Interviewer: What is the target, and where is its site?

Designer: It is an oxidoreductase FAD/NAD(P)-binding domain-containing protein from Dyadobacter. The site is largely helical, with an adjoining strand and loops, and mixes acidic, polar and hydrophobic side chains.

Interviewer: The target sequence is: MDHTQHHIFVTDETGIAESYQNAKNRLVQHPDDHVSLLFFAENNDALFSREMTILHNHFPERFLVYDELLSTLHPGVLPQETLESVINENTRDEMSFFITGETGFRDLIRRSLVFLGIDTQRIASRDNQSLTL

The binder, an antibody Fv, starts as: VH: EVQLQESGPSLVKPSQTLSLTCSVTGDSVSRRIWSWIRKFPGNKLEYMGYILLNGKTVYHPSLKSRISITRDTSKNQHYLQLSSVTTEDTATYYCANLFKNYWGEGTLVTVSA VL: DIVLTQSPATLSVTPGDSVSLSCRASQSISKYLHWYQQKSHESPRLLIKYASKSLSGIPSRFSGSGSGTDFTLSINSVETEDFGMYFCQQRYTQHSTFGGGTKLEIK

Backbone model:
């Protein structure tokens, strides 16, 4: 009741459909919560672009989309900029991160979040079916 | 209206420890990533380091042996300590949140015998 | 560390001139390059993020371009309030760095 949530979905092209649906569900089910969707793709021009624009227009203060290039992700150089931006812009009491996509992508994002100081209990991925937030 | 204010001595002797406080109002120290930046005479900026949400720190490698960034969440403050200073550490010191573009006013610290 | 080299170190211009400030990175930093302005006795102000995205409230005469290693800040028709220091910053790696700065001064 007194703990508002920011649900942060981080995905590549293989996870975008699932993340979009989950983001939409959270916006509908939790009117005081915020949702961010961080989409890492080789080309962001076509996939779900219209759907995300429509969803943002319905929830302009509660839903944000961050389009990123997958090529910015490298082993040994953690992708911090967008994750740091979401963390620093957060206005809700708590943050929860939900990672979907290819195994290498998910591992890199999780390591980046841990580096940035996110508690591992606040991070969920497809391979971690027991996560409860 | 988030405000950041640096405080501490303006004059420090060589070999001593420079200690600065950043007081934050309008936002919570525990909910952001906070940075220290300094500007040398001659207008060169150096990103000194930052403190993460869990209190862990990242420091510029050239400062790693001499720098400490800490926080006190109950006072809503974070701190910079720089040990074994020399005259080359004379600079204007800023605390900041670069993602929200919050900067303190800066405080000049002169290291002089 | 990623070194950012800004040139020229000083740029003397007359109000109304259009100018370009260069920032070159020692390795690719993709688009993770940010531009700051610092006027005398003020704190730095972010102008451009991610190489080309202007912040709200920044005059349209400021624009940024580039990717990889070569980045440019352009000021179309310099105004008197634009004189001061300009810095580029990379946040591509965990050890962020600034360029050496360009001083924009009246001729």
């Amino acid at each position: 009741m007194d703990h508002t949530q920011h649900h942060i979905f981080v995905t590549d092209e293989t996870g975008i459909a699932e993340s979009y649906q989950n983001a939409k569900n959270r916006l509908v089910q939790h009117p005081d919560d915020h949702v961010s969707l961080l989409f890492f793709a080789e080309n962001n021009d076509a996939l779900f672009s219209r759907e995300m624009t429509i969803l943002h227009n319905h929830f302009p203060e509660r839903f944000l989309v961050y389009d990123e290039l997958l090529s910015t992700l490298h082993p040994g150089v953690l992708p911090q900029e967008t994750l740091e931006s979401v963390i620093n812009e957060n206005t809700r009491d708590e943050m929860s991160f939900f990672i979907t996509g290819e195994t290498g992508f998910r591992d890199l994002i999780r390591r980046s979040l841990v580096f940035l100081g996110i508690d591992t209990q606040r991070i969920a991925s497809r391979d971690n079916q027991s996560l409860t937030l | 209206e988030v405000q950041l204010q640096e405080s501490g001595p303006s004059l420090v002797k060589p070999s001593q420890t420079l200690s600065l406080t950043c007081s934050v109002t309008g936002d919570s120290v525990s909910r952001r990533i906070w940075s220290w930046i300094r500007k040398f005479p001659g207008n060169k900026l150096e990103y000194m380091g930052y403190i993460l949400l869990n209190g862990k720190t990242v420091y510029h490698p050239s400062l790693k042996s001499r720098i400490s960034i800490t926080r006190d969440t109950s006072k809503n403050q974070h701190y910079l300590q720089l040990s074994s200073v020399t005259t080359e550490d004379t600079a204007t010191y800023y605390c900041a949140n670069l993602f929200k573009n919050y900067w303190g006013e800066g405080t000049l610290v002169t290291v002089s015998a | 560390d990623i070194v950012l080299t800004q040139s020229p170190a000083t740029l003397s211009v007359t109000p109304g001139d259009s100018v370009s400030l260069s920032c070159r990175a020692s390795q690719s930093i993709s688009k993770y390059l940010h531009w700051y302005q610092q006027k005398s006795h003020e704190s730095p102000r972010l102008l451009i993020k991610y190489a080309s995205k202007s912040l709200s409230g920044i005059p349209s005469r400021f624009s940024g371009s580039g990717s990889g290693t070569d980045f440019t800040l352009s000021i179309n028709s310099v105004e008197t309030e634009d004189f001061g220091m300009y810095f580029c910053q990379q946040r591509y790696t965990q050890h962020s760095t600034f360029g050496g700065g360009t001083k924009l001064e009246i001729k």

Designer: All structures and binding effects here are computed, not measured, and may be mistaken. H: and L: mark the binder's heavy and light chains, each numbered sequentially, and target residues have no prefix.

Interviewer: The first step is H:N54E, in CDR-H2, where the asparagine rests against Gly117. What happens?

Designer: Predicted binding is far weaker, and the starting design remains the current lead. No reliable pose emerges, so I can only infer that a longer, negative side chain suits this spot poorly.

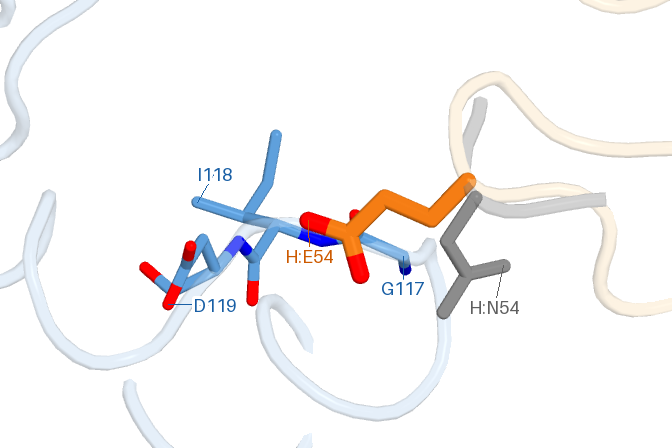
H:N54E is overlaid on the earlier pose near Gly117, Ile118 and Asp119, with the old side chain gray, the new one orange and target residues blue. In every panel, a dashed line is a polar contact in that particular model; the description keeps to bonds found in a majority of the models.

Interviewer: Next come H:R32S, H:N54G and L:Y50E. What do the old residues touch?

Designer: H:Arg32, in CDR-H1, hydrogen bonds to the backbones of Asn88 and Asn90. H:Asn54 meets Gly117, and L:Tyr50, in CDR-L2, hydrogen bonds to Glu81. Computed binding goes down sharply, so all three are dropped. The geometry is uncertain, but serine may be too short to reach those backbones, and glutamate may repel Glu81.

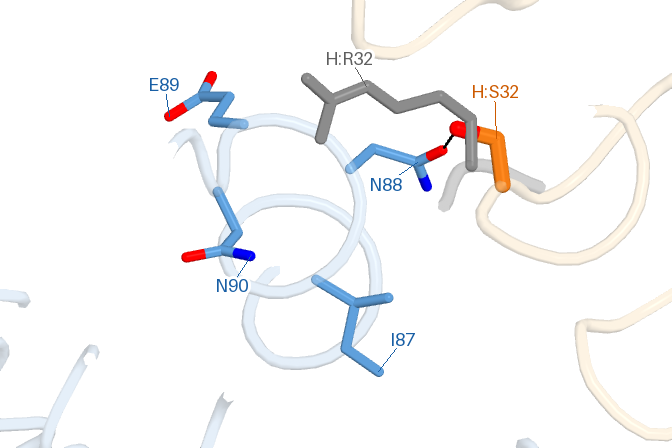
H:R32S is shown beside Ile87, Asn88, Glu89 and Asn90.

Interviewer: What about H:I33R, H:F99I and L:R91L?

Designer: The backbone of H:Ile33 hydrogen bonds to Asn88. H:Phe99, in CDR-H3, lies across Glu81, Glu84, Ser85 and Asn88, and L:Arg91, in CDR-L3, forms a salt bridge with Glu81. Predicted affinity is much lower, and the lead stands. There is no dependable structure to explain why, though losing the broad aromatic face could contribute.

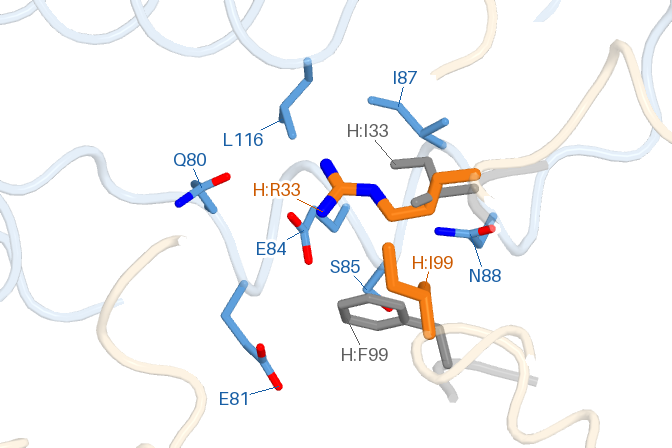
H:F99I and H:I33R are overlaid on the earlier pose near Glu81, Glu84, Ser85 and Asn88.

Interviewer: And H:I33Y with H:L52A and L:Y32L?

Designer: H:Ile33 holds Asn88, and H:Leu52 touches Leu116. L:Tyr32, in CDR-L1, hydrogen bonds to Glu68 and leans on Thr72 and Glu81. This set is expected to hurt badly and is left behind. The binder cannot be placed with certainty, but alanine offers less hydrophobic surface, and leucine lacks the tyrosine's hydroxyl.

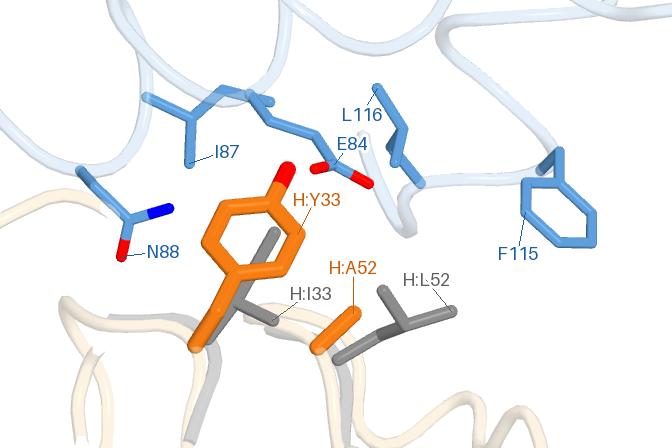
H:I33Y and H:L52A are overlaid on the earlier pose near Glu84, Asn88, Phe115 and Leu116.

Interviewer: The next step pairs H:N97D, in CDR-H3, with L:Y50R. The old residues hydrogen bond to Asn88 and Glu81, respectively. How does it fare?

Designer: Predicted binding is stronger, and this becomes the current lead. H:Asp97 keeps the bond to Asn88 and also presses against it, while L:Arg50 only grazes Tyr66, Glu81 and Ser85. Elsewhere, H:Ile33 meets Glu84, H:Leu53 gains a backbone hydrogen bond with Leu116, and L:Lys31 bonds to the Asp67 backbone. H:Arg32 loses Asn90, and H:Phe99 loses Glu81. Arginine plausibly suits the acidic surroundings, but neither substitution can be credited alone.

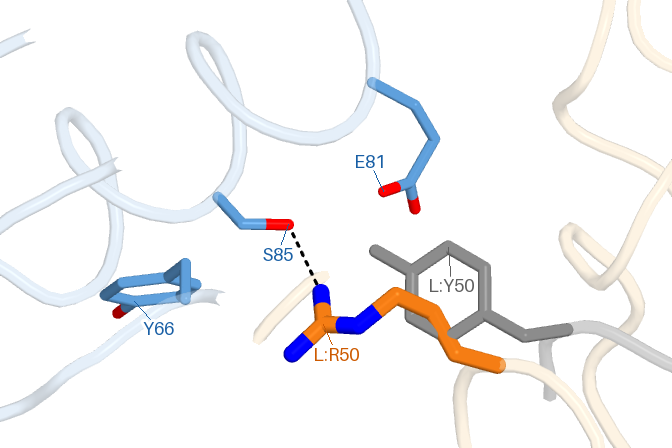
L:Y50R is shown with Tyr66, Glu81 and Ser85.

Interviewer: From there, what do H:L53K and H:K100T do?

Designer: H:Leu53 sits against Ile87 and Gly117 besides bonding to Leu116, and H:Lys100 touches Glu89. Computed binding goes down steeply, so neither is kept. Lacking a trustworthy pose, I suspect the cost of putting charge into a hydrophobic patch, or of removing it beside an acid.

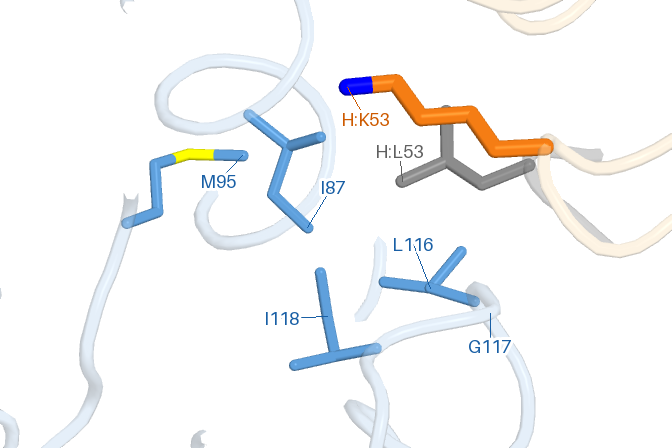
H:L53K is shown among Ile87, Met95, Leu116, Gly117 and Ile118.

Interviewer: How about H:I33Y, L:H34K and L:K49V?

Designer: H:Ile33 contacts Glu84 and Asn88, L:His34 hydrogen bonds to Glu81, and the framework residue L:Lys49 forms a salt bridge with Glu89. Predicted affinity is far lower, leaving the lead unchanged. The new contacts are unclear, although valine cannot keep that bridge and tyrosine may crowd its neighbours.

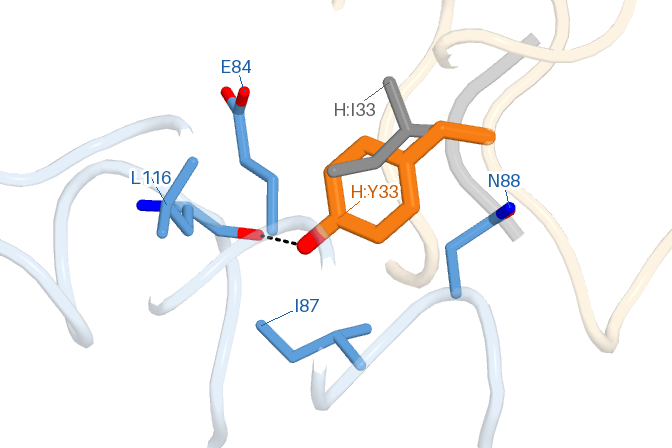
H:I33Y is shown with Glu84, Ile87, Asn88 and Leu116.

Interviewer: Then L:R91G comes alone, at an arginine that now pairs with both Glu81 and Glu84. What is the effect?

Designer: Predicted binding is about the same, and the lead keeps its arginine. Glycine hardly reaches Glu81, which suggests those salt bridges add little overall. Their attraction may be offset by the cost of stripping water from the charges.

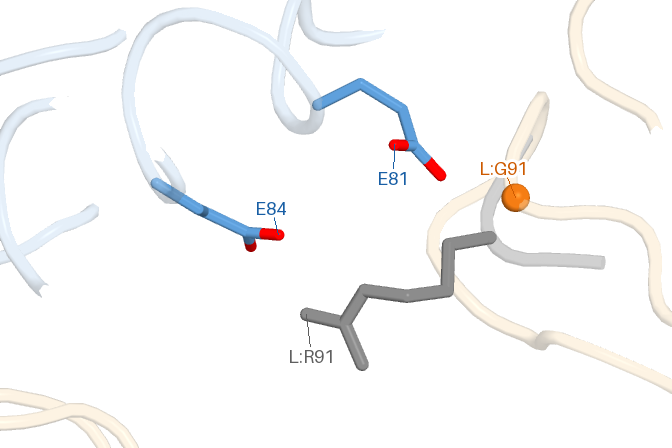
L:R91G is shown beside Glu81 and Glu84.

Interviewer: And H:R32K? At this point the arginine touches Asn88 and bonds to its backbone.

Designer: Computed binding goes up, and the substitution joins the current lead. Lysine retains the Asn88 contacts and restores the hydrogen bond to the Asn90 backbone. Its compact charged tip may fit these carbonyls more easily.

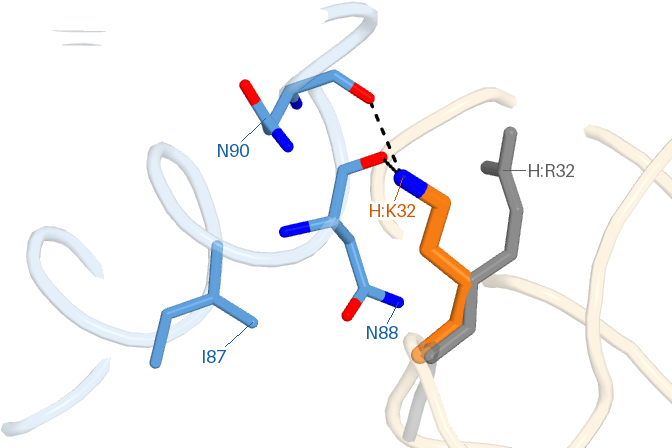
H:R32K is shown with Ile87, Asn88 and Asn90.

Interviewer: What follows from H:L52A with H:L53F?

Designer: H:Leu52 covers Phe115 and Leu116, while H:Leu53 contacts Ile87, Gly117 and the Leu116 backbone. Predicted binding is much weaker, and the pair is set aside. Alanine only brushes Leu116. Phenylalanine reaches Ile87, Met95 and Ile118 but lacks the backbone bond, and H:Arg31 and H:Lys32 lose their bonds to Asp93 and Asn90. Shrinking one residue and enlarging the next probably unsettles both loops.

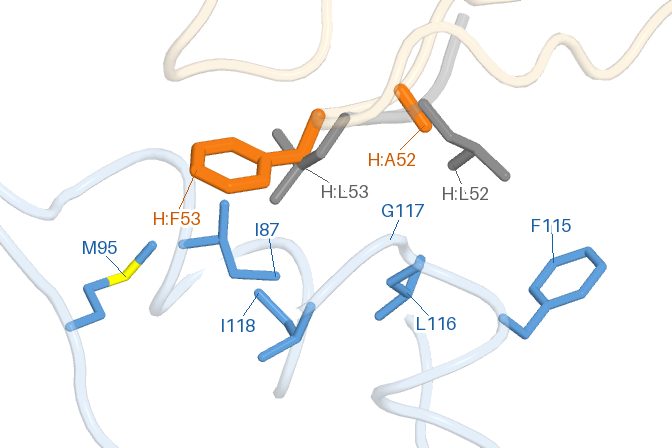
H:L53F and H:L52A are shown near Ile87, Met95, Phe115, Leu116 and Ile118.

Interviewer: Now H:I33Y comes by itself, with the isoleucine still against Glu84 and bonded to Asn88. What does that show?

Designer: It is expected to hurt greatly, so isoleucine stays. Tyrosine keeps the Asn88 bond, lies against Glu84, Ile87 and Asn88, and bonds to the Leu116 backbone. However, H:Leu52 and H:Leu53 both lose their hold on Leu116, and H:Leu53 also leaves Gly117. The ring seems to gain its contacts by displacing more valuable ones.

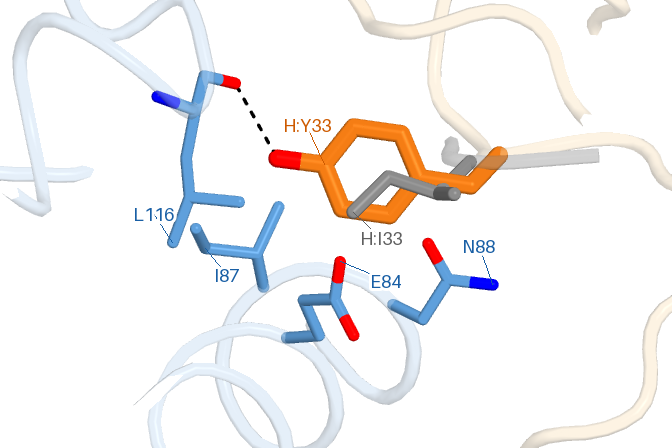
H:I33Y is shown amid Glu84, Ile87, Asn88 and Leu116.

Interviewer: What about H:Y50E, H:D97G and L:R91K?

Designer: H:Tyr50, in CDR-H2, skims Glu84, H:Asp97 bonds to Asn88, and L:Arg91 now pairs with just Glu81. Predicted affinity is higher, and all three enter the current lead. L:Lys91 bridges to Glu84. Glycine makes little contact with Asn88, but the H:Leu98 backbone now bonds to it, while H:Ile33 reaches Ile87 and H:Leu53 reaches Ile118. Asn88 loses its bond from H:Lys32 and its contact with H:Phe99.

Glycine may let the loop settle differently. H:Glu50 sits near the like charge of Glu84, which does not explain a gain, so it may merely be tolerated.

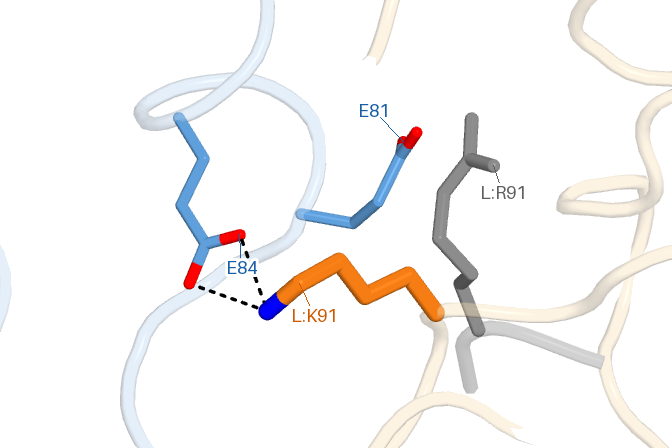
L:R91K is shown with Glu81 and Glu84.

Interviewer: Next are H:K32R, L:R50Y and L:K91G. What is there beforehand?

Designer: H:Lys32 touches Asn88 and bonds to the Asn90 backbone. L:Arg50 now rests on Tyr66, bonds to Ser85 and bridges to Glu89, while L:Lys91 pairs with Glu84. Computed binding goes down, and the lead holds. H:Arg32 bonds to the Asn88 and Asn90 backbones, tyrosine keeps only Ser85, and glycine scarcely meets Glu81. The lost salt bridges may outweigh a new one between L:Lys31 and Glu68, though the substitutions' effects cannot be separated.

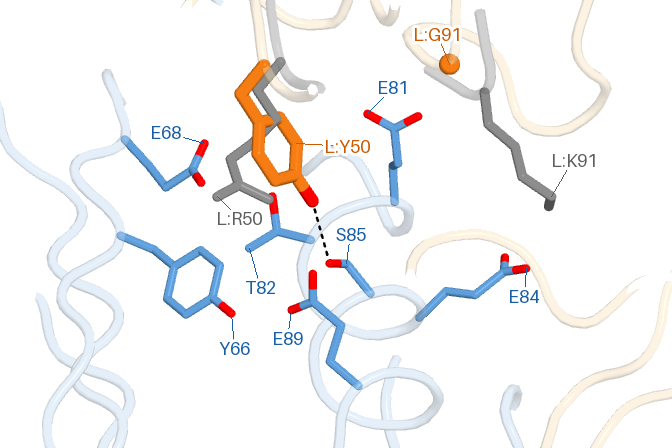
L:R50Y and L:K91G are shown near Tyr66, Glu81, Glu84, Ser85 and Glu89.

Interviewer: And H:L52Q, H:L53T and H:K100H?

Designer: The leucines together cover Ile87 and the stretch from Phe115 to Ile118, and H:Lys100 lies against Glu89. Predicted binding is far weaker, so none is carried forward. No credible arrangement is found, but polar side chains probably serve that hydrophobic patch poorly, and histidine offers Glu89 less positive charge.

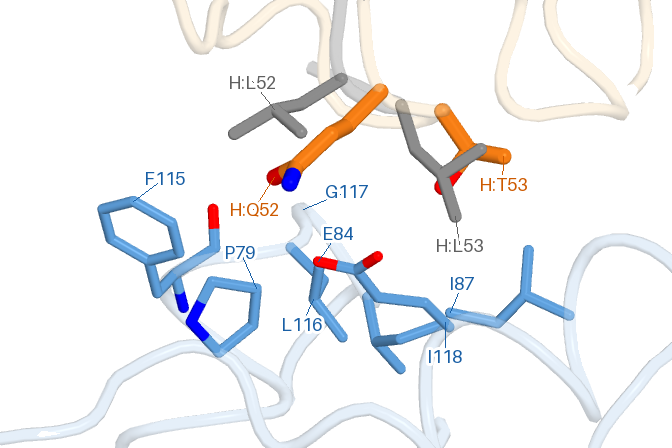
H:L53T and H:L52Q are overlaid on the earlier pose near Ile87, Phe115, Leu116 and Ile118.

Interviewer: Which design comes out best overall?

Designer: The one carrying H:R32K, H:Y50E, H:N97G, L:Y50R and L:R91K. Its predicted binding is far stronger than the starting design's, and its interface is modelled with confidence.

Its sequence is: VH: EVQLQESGPSLVKPSQTLSLTCSVTGDSVSRKIWSWIRKFPGNKLEYMGEILLNGKTVYHPSLKSRISITRDTSKNQHYLQLSSVTTEDTATYYCAGLFKNYWGEGTLVTVSA VL: DIVLTQSPATLSVTPGDSVSLSCRASQSISKYLHWYQQKSHESPRLLIKRASKSLSGIPSRFSGSGSGTDFTLSINSVETEDFGMYFCQQKYTQHSTFGGGTKLEIK

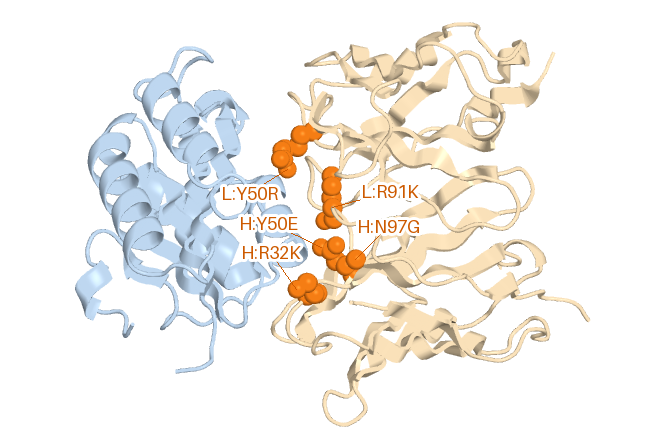
The whole final complex is shown with the target pale blue, the binder pale orange and side chains that differ from the start as orange spheres.

Interviewer: So what does this target want from a binder?

Designer: The predictions favor medium-sized aliphatic side chains at H:Ile33, H:Leu52 and H:Leu53, covering Ile87 and Phe115 through Ile118. Backbone hydrogen bonds hold Asn88 and Leu116, and H:Lys32, preferred to arginine on its own, reaches the Asn90 backbone.

Along the acidic face, they favor a design with L:Lys49, L:Arg50 and H:Lys100 around Glu89, and the rings of H:Phe99, L:Tyr32 and L:His34 around Glu81, although that evidence comes from combined substitutions. H:Gly97 and L:Lys91 are likewise supported only as part of a group, and the earlier L:Arg91 appears dispensable.

They argue against glutamate replacing H:Asn54, tyrosine replacing H:Ile33, and combinations that shrink the CDR-H2 leucines or make them polar. Extra contacts are not expected to help if they push those leucines off the target.